# Mutating an antibody Fv against a GIY-YIG nuclease family protein

The target was a GIY-YIG nuclease family protein from Flavobacteriaceae.

Target sequence: MPYCYILYSPSKNTYYTGFTQTDLTDRISKHNSGFYDKTYSSYCNDWTLYLSIECNDVNQAIKIEKHIKRMKSKVYITNLKKYPEMVDKLLDL

Starting Fv, numbered sequentially along each chain: VH: QVQLQESGPGLVKPSETLSLTCAVSGHSILRSASEGWIRQPPGRGLEWIGSIINKGYTTTNPSLKSRATISVDTSKNQFSLKLNSVTAADTAVYYCARNKYNVLRFVYWGQGTLVTVSS VL: DIQLTQSPSFLSASVGDRVTIICRASQGINNDLAWYQQKPGKAPKLLIYAGDQLLSGVPSRFSGSGSGTEFTLTISSLQPEDFATYYCQQDLVITPTFGQGTKVEIK

Computed backbone of the complex, before any changes:
Amino acid sequence: MPYCYILYSPSKNTYYTGFTQTDLTDRISKHNSGFYDKTYSSYCNDWTLYLSIECNDVNQAIKIEKHIKRMKSKVYITNLKKYPEMVDKLLDL
Amino acid sequence: QVQLQESGPGLVKPSETLSLTCAVSGHSILRSASEGWIRQPPGRGLEWIGSIINKGYTTTNPSLKSRATISVDTSKNQFSLKLNSVTAADTAVYYCARNKYNVLRFVYWGQGTLVTVSS
Amino acid sequence: DIQLTQSPSFLSASVGDRVTIICRASQGINNDLAWYQQKPGKAPKLLIYAGDQLLSGVPSRFSGSGSGTEFTLTISSLQPEDFATYYCQQDLVITPTFGQGTKVEIK
């Protein structure tokens, strides 16, 4: 099942956006262990799931992930959780 | 209309397993959503027990350690709570609850079921 | 663990009064706070989420404000059906927590 996901780090007060076709728990563990050493996610070791978006296929997950990353906005990210109907609109693209 | 209904034994003996099921009607559990269990001891406040997000990612209250297990039966459109090794402190009204989005704030609630732990 | 402390724990009020309930978080939770109403013998009912967003069908006399560590629920003109217990709840992290509750009683 493909997901676009957003992680939050309480210690750094920052967000990370990714996608996966595999289990979210395993993916978060790999981020927290530094498995993805040369990514922004290795900056923190206390990532927790902030929001997950179940996608219809992997191409949709990639498109949504790229869209969220292009916004470069904590406000946009927090608005996705505040107004979850925005996620419905993303799934229609 | 989305409706949730808890079911299970109202009386459980100490050291045994409390087992509850929540039946969901009017909405499929297969969709991206959050399903959770919240309890309330008599005359006390609300305590979140745990939730399932996207039918696969589970999170539980650290105070319950590994005693709580939450699971989904998609063929029956149901989700369940098992709480192991119960004591009198686990006597409470148990609510199942749901949001159609992957957020841990709960829009739909069951009516609640009292579970008494007594010898 | 993010602790939420409500003030006051109890209040007596009359119909028509303006009622204010405060929820304080042990750390910053951005705007990720919800308010619930619970009447005796019934399940909680979500009123407000994300600090200030009224759920559809909730009367406009209810409002939420605040951010970070301090949040307020206001009932602008208390009605007979508003006598209940109110809970705040944070959903910043995947281990949500509730405040201890505020019981609003008729005077």
């Amino acid at each position: 099942m493909p997901y676009c996901y957003i992680l939050y780090s309480p210690s750094k007060n920052t967000y990370y956006t990714g996608f996966t076709q595999t289990d979210l728990t395993d993916r978060i563990s790999k981020h927290n262990s530094g498995f993805y050493d040369k990514t922004y996610s290795s900056y923190c070791n206390d990532w927790t799931l902030y929001l997950s978006i179940e996608c219809n296929d992997v191409n949709q997950a990639i498109k949504i992930e790229k869209h969220i990353k292009r916004m470069k906005s904590k406000v946009y990210i927090t608005n996705l959780k505040k107004y979850p109907e925005m996620v419905d609109k993303l799934l229609d693209l | 209309q989305v409706q949730l209904q808890e079911s299970g034994p109202g009386l459980v003996k100490p050291s045994e397993t409390l087992s509850l099921t929540c039946a969901v009607s009017g909405h499929s559990i297969l969709r991206s959503a959050s399903e959770g269990w919240i309890r309330q001891p008599p005359g006390r406040g609300l305590e979140w027990i745990g939730s399932i997000i996207n039918k696969g990612y589970t999170t539980t209250n650290p105070s319950l350690k590994s005693r709580a297990t939450i699971s989904v039966d998609t063929s029956k459109n149901q989700f369940s709570l098992k709480l192991n090794s119960v004591t009198a402190a686990d006597t409470a009204v148990y609510y199942c609850a749901r949001n159609k989005y992957n957020v841990l704030r709960f829009v739909y609630w069951g009516q609640g079921t009292l579970v008494t732990v007594s010898s | 663990d993010i602790q939420l402390t409500q003030s006051p724990s109890f209040l007596s009020a009359s119909v028509g009064d303006r009622v204010t309930i405060i929820c304080r978080a042990s750390q910053g939770i951005n705007n990720d706070l919800a308010w619930y109403q619970q009447k005796p013998g019934k399940a909680p009912k979500l009123l407000i989420y994300a600090g200030d967003q009224l759920l559809s069908g909730v009367p406009s006399r209810f409002s939420g404000s605040g951010s970070g560590t301090e949040f307020t629920l206001t009932i602008s003109s208390l009605q007979p059906e508003d006598f209940a217990t109110y809970y705040c709840q944070q959903d910043l992290v995947i281990t949500p927590t509730f405040g201890q509750g505020t019981k609003v009683e008729i005077k």

None of these binders was made or tested, so all structures and outcomes are predictions.

## The VL loops and the target strands

The first round put serine in place of VL Asn30, lysine in place of VL Asp91 and phenylalanine in place of VL Leu92. On the target, whose residues carry no VH or VL label, the asparagine had hydrogen-bonded to Tyr15 and the leucine had rested against Tyr8 and Tyr50. The backbones of VL 91 and 92 had both bonded to Lys81.

Benchmarked against the starting design, the variant ranked far lower for predicted binding. It could not be placed reliably on the target, though a new lysine near Lys81 may have been repelled.

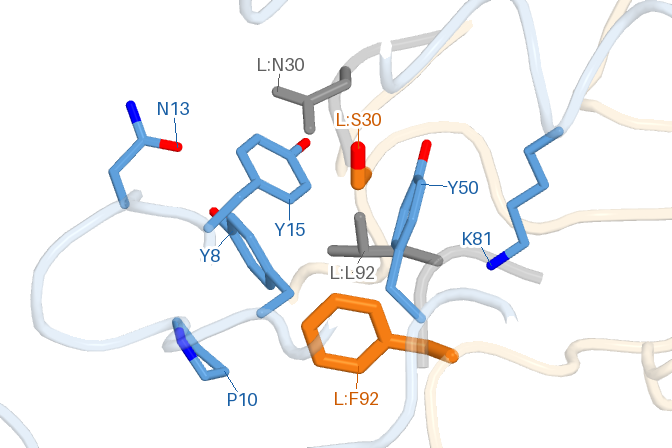
Phenylalanine at VL 92 and serine at VL 30 with Tyr8, Tyr15 and Tyr50, showing old side chains in gray, new ones in orange and target residues in blue. Only one of the repeated predictions is pictured each time, with dashes for its possible hydrogen bonds; the text follows the consensus of the predictions, so the two can differ.

Next came valine in place of VH Asn54, which had touched Tyr3 and hydrogen-bonded to Ser52. The mutation boosted predicted binding, making this the incumbent, or best design so far. Valine kept the Tyr3 contact without the hydrogen bond, while VH Tyr57 lost touch with Leu24. A nonpolar group beside the ring may have outweighed a bond that had to compete with water.

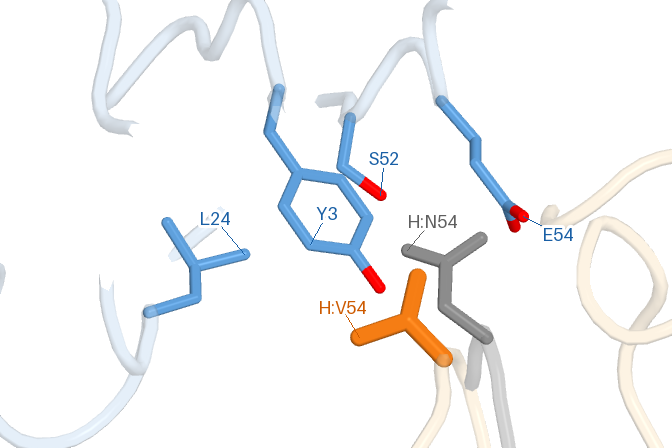
Valine at VH 54 with target Tyr3, Leu24 and Ser52.

The third round tried alanine in place of VL Asp32, which had only grazed Tyr50 and Lys81. Modelled target engagement fell, and the aspartate stayed. Alanine made no lasting contact, and VL Val93 came away from Thr48. The acid probably complemented Lys81, since charges can attract without close packing.

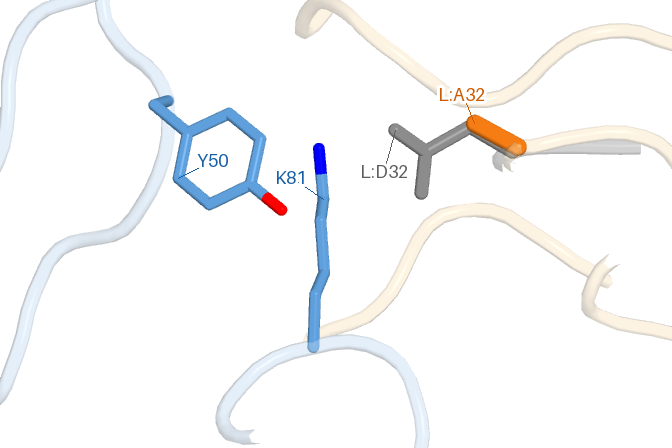
Alanine at VL 32 with target Tyr50 and Lys81.

The fourth round combined aspartate in place of VH Ile53, serine in place of VH Asn102 and alanine in place of VL Gly51. The isoleucine had brushed Leu49 and Ser52, the asparagine had hydrogen-bonded to the backbone and side chain of Ser52, and the glycine had lacked a steady partner.

Against the incumbent, the variant ranked far lower for predicted binding, with no dependable model of the complex. Placing a charge beside Leu49 was one possible cost.

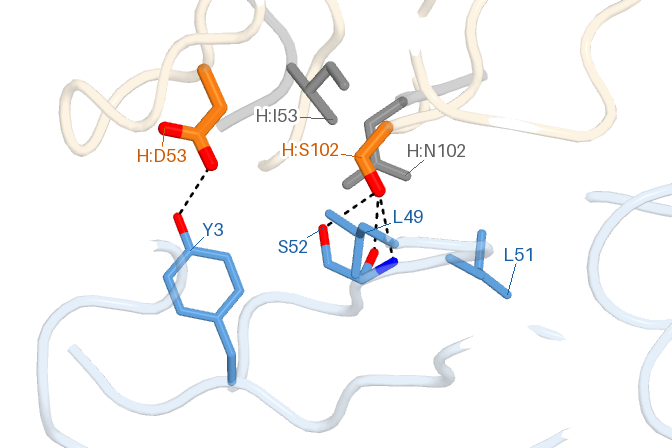
Serine at VH 102 and aspartate at VH 53 with target Leu49 and Ser52.

## Around Lys81 and Glu85, and across to Ser52

The fifth round put arginine in place of VL Gln53, which had lain against Lys82 and Tyr83. In this binder the mutation strengthened predicted binding, and it was carried forward. Arginine kept the Tyr83 contact, hydrogen-bonded to the Lys82 backbone and formed a salt bridge with Glu85, although the VL Leu92 backbone lost its bond to Lys81. A longer, positive side chain that could reach the acid likely explained the gain.

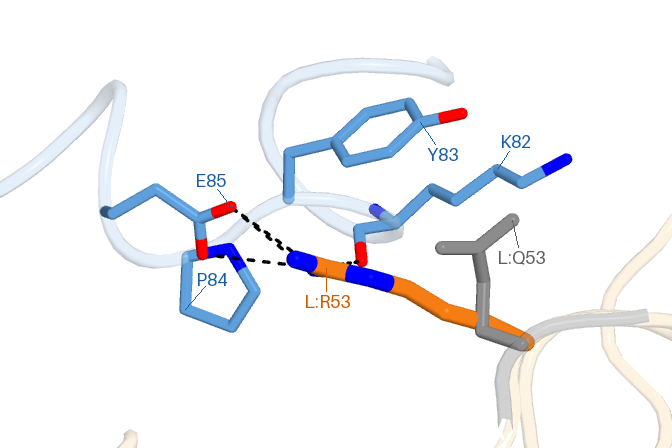
Arginine at VL 53 with target Lys82, Tyr83 and Glu85.

Serine in place of VH Asn102, a hydrogen-bond partner of Ser52, was then tried alone. Computed engagement was comparable to that of the incumbent, which was retained. Serine bonded to both the backbone and side chain of Ser52, so either small polar residue apparently served. This pointed to the other mutations, or the combination, as the trouble in round four.

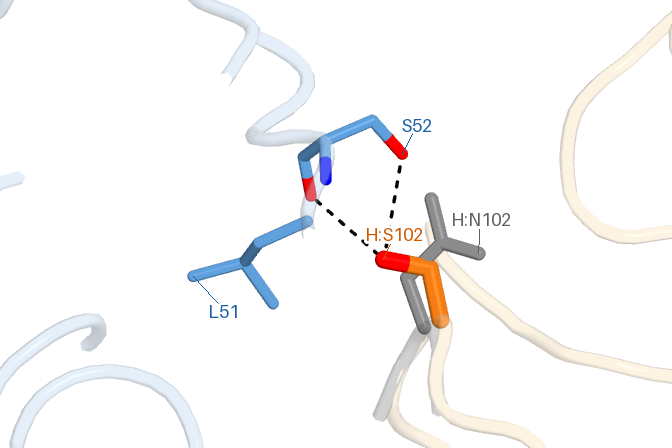
Serine at VH 102 with target Leu51 and Ser52.

The seventh round brought serine in place of VH Arg31, glutamate in place of VL Asp91 and tryptophan in place of VL Leu92. The arginine had skimmed Glu54 and Asn56, the aspartate's backbone had bonded to Lys81, and the leucine had met Tyr8 and Tyr50.

The variant ranked far below the incumbent for predicted binding. No trustworthy pose emerged, so crowding by the two larger CDR-L3 residues remained a guess.

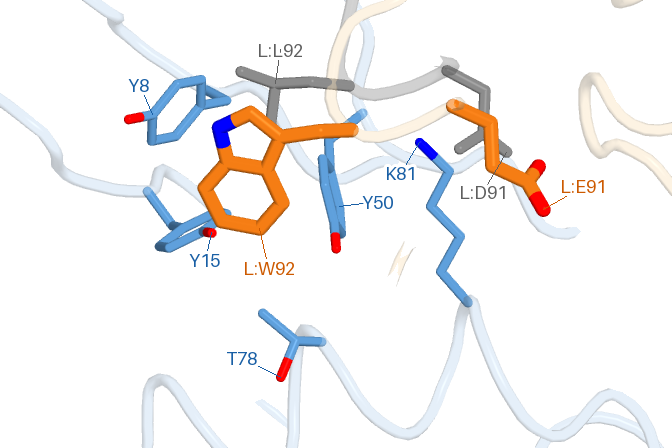
Tryptophan at VL 92 and glutamate at VL 91 with target Tyr8, Tyr50 and Lys81.

Glycine in place of VH Tyr101 removed a side chain that had contacted Pro84 and Asp88 and hydrogen-bonded to the latter. Predicted binding was essentially unaltered, and the incumbent stood. Glycine found no steady partner, but VL Asp32 gained a salt bridge to Lys81, VL Leu92 regained its backbone bond there, and VL Arg53 settled against Lys82. Those gains may have offset the missing ring.

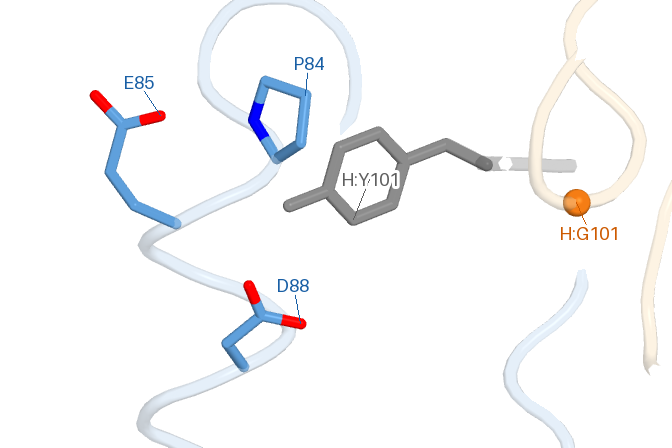
Glycine at VH 101 with target Pro84, Glu85 and Asp88.

The ninth round put tryptophan in place of VL Asp32, which by then hydrogen-bonded to Tyr50 and lay against Lys81. Modelled engagement dropped sharply. The indole spread over Tyr50, Thr78, Lys81 and Lys82, while VL Asn30 lost its bond to Tyr15 and VL Val93 left Thr48. Both a smaller and a larger neutral residue had now fared worse, suggesting that the carboxylate mattered more than the area covered.

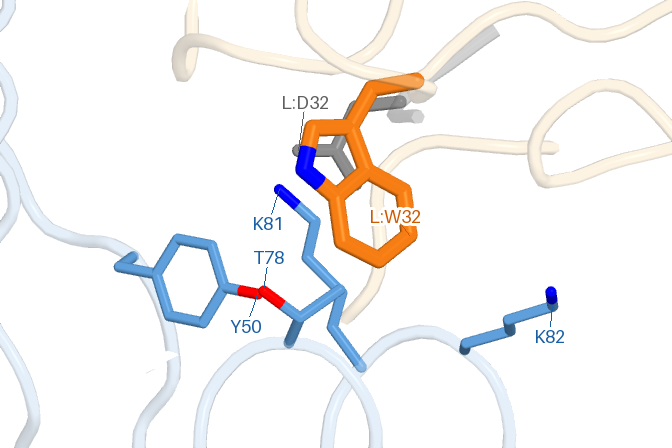
Tryptophan at VL 32 with target Tyr50, Thr78, Lys81 and Lys82.

## CDR-H2, the CDR3 loops and the VL framework

The tenth round combined arginine in place of VH Val54, asparagine in place of VH Lys55 and aspartate in place of VL Ile94. The valine had rested on Tyr3, which the lysine scarcely reached, and the isoleucine had rested on Leu49.

Benchmarked against the incumbent, the variant ranked higher for predicted binding, and all three mutations were kept. VH Arg54 formed a salt bridge with target Glu54, VH Asn55 took over the Tyr3 contact, and VL Asp94 touched Thr48 and hydrogen-bonded to the Leu49 backbone. VL Asp32 also gained packing against Tyr50 and a salt bridge to Lys81, and VL Arg53 met Lys82. Better polar pairing was a plausible cause, but no single mutation could be credited.

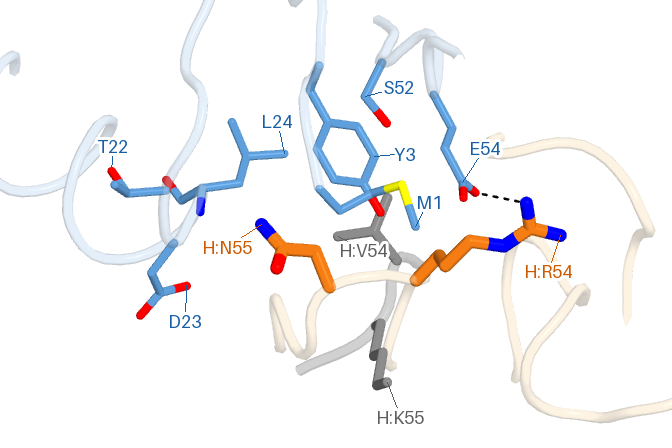
Arginine at VH 54 and asparagine at VH 55 with target Tyr3 and Glu54.

Next came arginine in place of VH Val103, serine in place of VL Asn31 and phenylalanine in place of VL Leu92. The valine had touched Lys81, the asparagine nothing consistently, and the leucine Tyr8 and Tyr50.

Together the mutations reduced predicted binding. Arginine bonded to the backbones of Leu80 and Lys81, serine grazed Lys82, and phenylalanine kept both tyrosines while its backbone bonded to Lys81. However, VH Arg105 lost its bond to the Lys81 backbone, and packing was lost between VL Asp32 and Tyr50 and between VL Val93 and Thr48. The bulkier residues may have displaced useful neighbours.

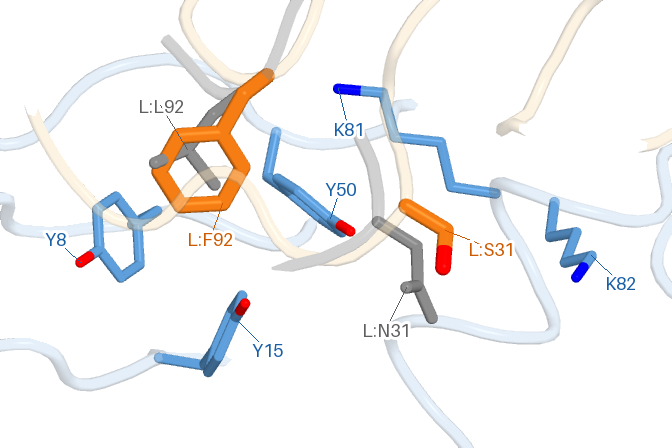
Phenylalanine at VL 92 and serine at VL 31 with target Tyr8, Tyr50 and Lys82.

The twelfth round put serine in place of VH Tyr57, arginine in place of VL Tyr49 and glycine in place of VL Asp52. The VH tyrosine had covered Thr25, Ile28 and Leu49, the VL tyrosine had brushed Lys82 and Pro84, and the aspartate had formed a salt bridge with Lys82.

Computed engagement was greatly reduced. Serine bonded to Thr25 and arginine to the Lys81 backbone, but the aromatic packing was gone, as were the salt bridges from VL 52 to Lys82 and from VL Asp32 to Lys81. Either kind of loss could have contributed.

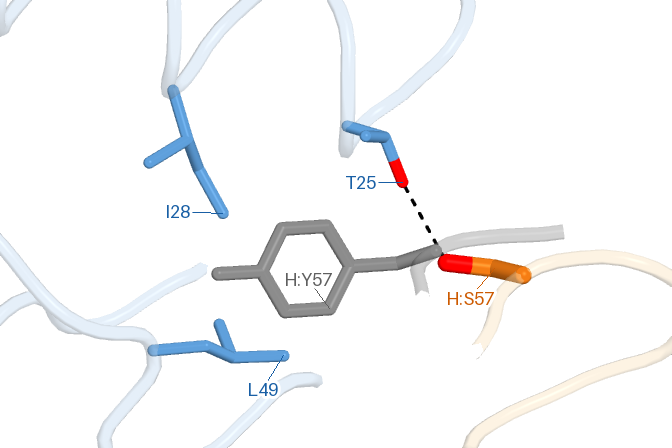
Serine at VH 57 with target Thr25, Ile28 and Leu49.

Asparagine in place of VL Asp94 neutralized a residue that had touched Thr48 and bonded to the Leu49 backbone. The variant ranked below the incumbent for predicted binding. Asparagine hydrogen-bonded to Thr48 instead. Because the two residues are similar in size, the loss probably reflected the missing charge or the missing bond to Leu49.

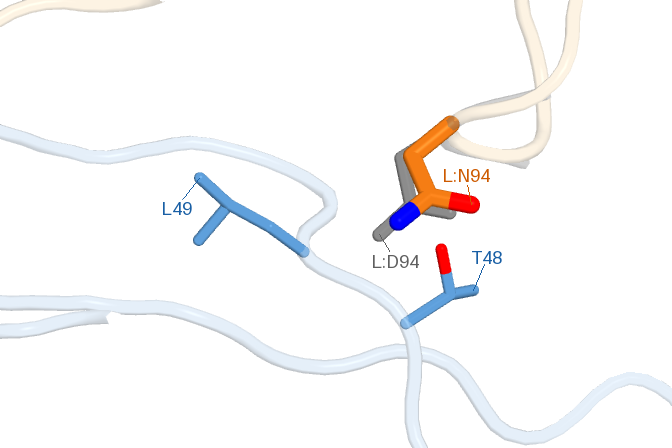
Asparagine at VL 94 with target Thr48 and Leu49.

Proline in place of VL Tyr49 changed a framework residue in only glancing contact with Lys82 and Pro84. It left predicted binding about the same and was not adopted. Proline made no steady contact, the salt bridge to Lys81 passed from VL Asp32 to VL Asp91, and VH Arg105 drew near that like-charged lysine. The tyrosine seemed to contribute little directly.

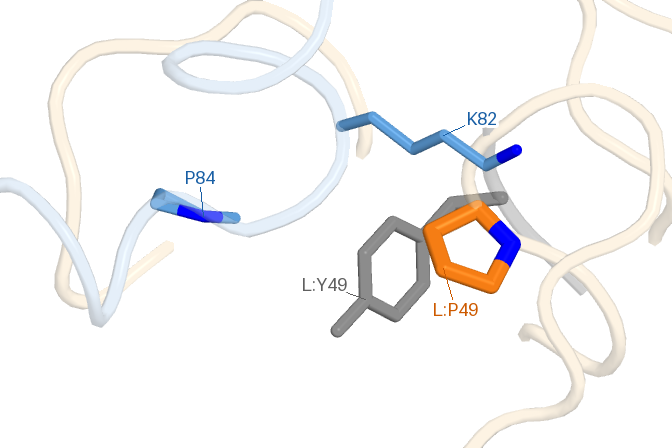
Proline at VL 49 with target Lys82 and Pro84.

The fifteenth round joined serine in place of VH Asn102, arginine in place of VH Val103 and phenylalanine in place of VL Leu92. The old residues had contacted Ser52, Lys81, and the Tyr8 and Tyr50 pair, respectively.

Modelled engagement declined. Serine preserved the Ser52 bonds, and the other two repeated their contacts from round eleven, again with lost packing by VL Asp32 and VL Val93. Suspicion therefore fell on the shared arginine and phenylalanine, though neither was tested alone.

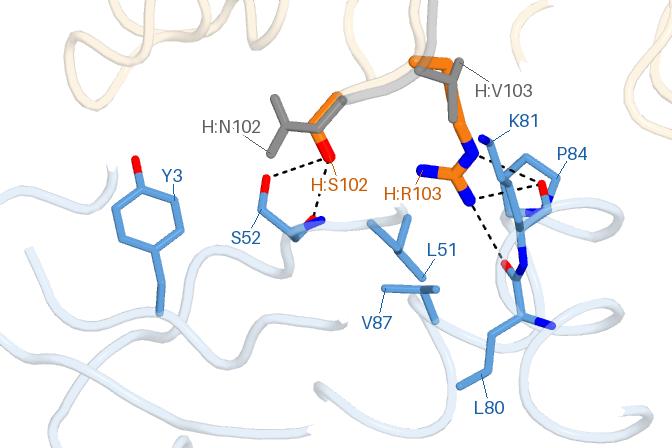
Arginine at VH 103 and serine at VH 102 with target Ser52, Leu80 and Lys81.

The sixteenth round put arginine in place of VH Tyr57, phenylalanine in place of VH Tyr101 and glutamate in place of VL Asp94. The first had lain across Thr25, Ile28 and Leu49, the second on Pro84, and the third had engaged Thr48 and the Leu49 backbone.

The variant ranked far lower than the incumbent for predicted binding. Phenylalanine kept Pro84, and glutamate bonded to Thr48 and the Leu49 backbone. Arginine reached Thr25 and Ile28 but not Leu49. Losing the ring there may have hurt, but the contacts did not clearly explain so large a fall.

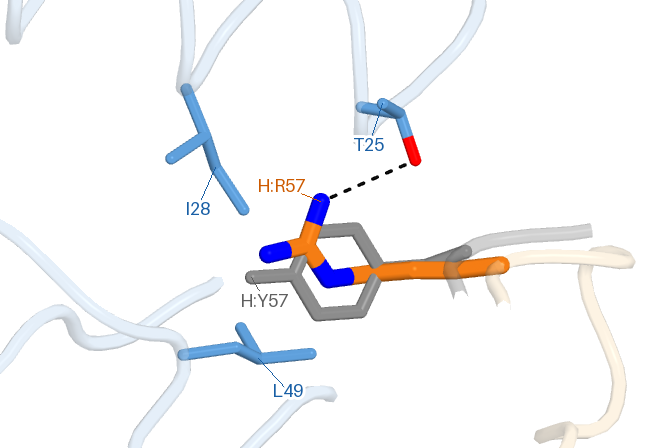
Arginine at VH 57 with target Thr25, Ile28 and Leu49.

## The whole interface

The best design came from round ten and ranked far above the start for predicted binding, with a confidently modelled interface. It carried VH Arg54, VH Asn55, VL Arg53 and VL Asp94.

Its sequence was: VH: QVQLQESGPGLVKPSETLSLTCAVSGHSILRSASEGWIRQPPGRGLEWIGSIIRNGYTTTNPSLKSRATISVDTSKNQFSLKLNSVTAADTAVYYCARNKYNVLRFVYWGQGTLVTVSS VL: DIQLTQSPSFLSASVGDRVTIICRASQGINNDLAWYQQKPGKAPKLLIYAGDRLLSGVPSRFSGSGSGTEFTLTISSLQPEDFATYYCQQDLVDTPTFGQGTKVEIK

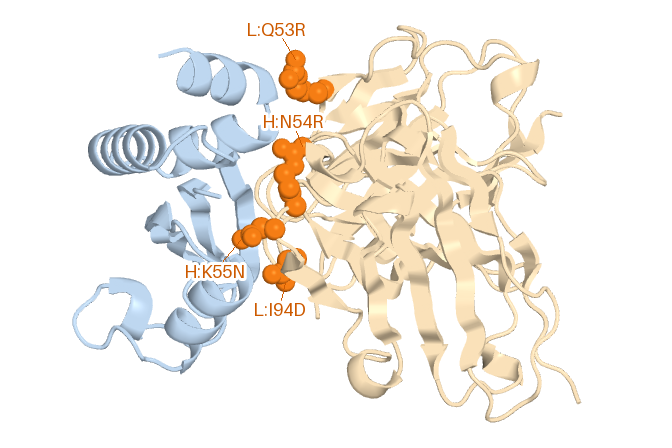
The final complex, with the target pale blue, the binder pale orange and side chains that differ from the start as orange spheres.

The predictions favored a binder that matched the target's charges locally: aspartates at VL 32 and VL 52 facing Lys81 and Lys82, and arginines at VL 53 and VH 54 facing Glu85 and Glu54. Along the strand, they favored aspartate at VL 94 for the Leu49 backbone and a small polar residue at VH 102 for Ser52. Single mutations supported the choices at VL 32, VL 53, VL 94 and VH 102.

On the weaker evidence of combined mutations, they also favored tyrosine at VH 57 over Thr25, Ile28 and Leu49, and modest aliphatic residues at VL 92 and VH 103. VH 101 and VL 49 each tolerated losing their rings. The changes to avoid were those that removed acids or added bulk around Lys81 and Tyr50, even when they created new contacts.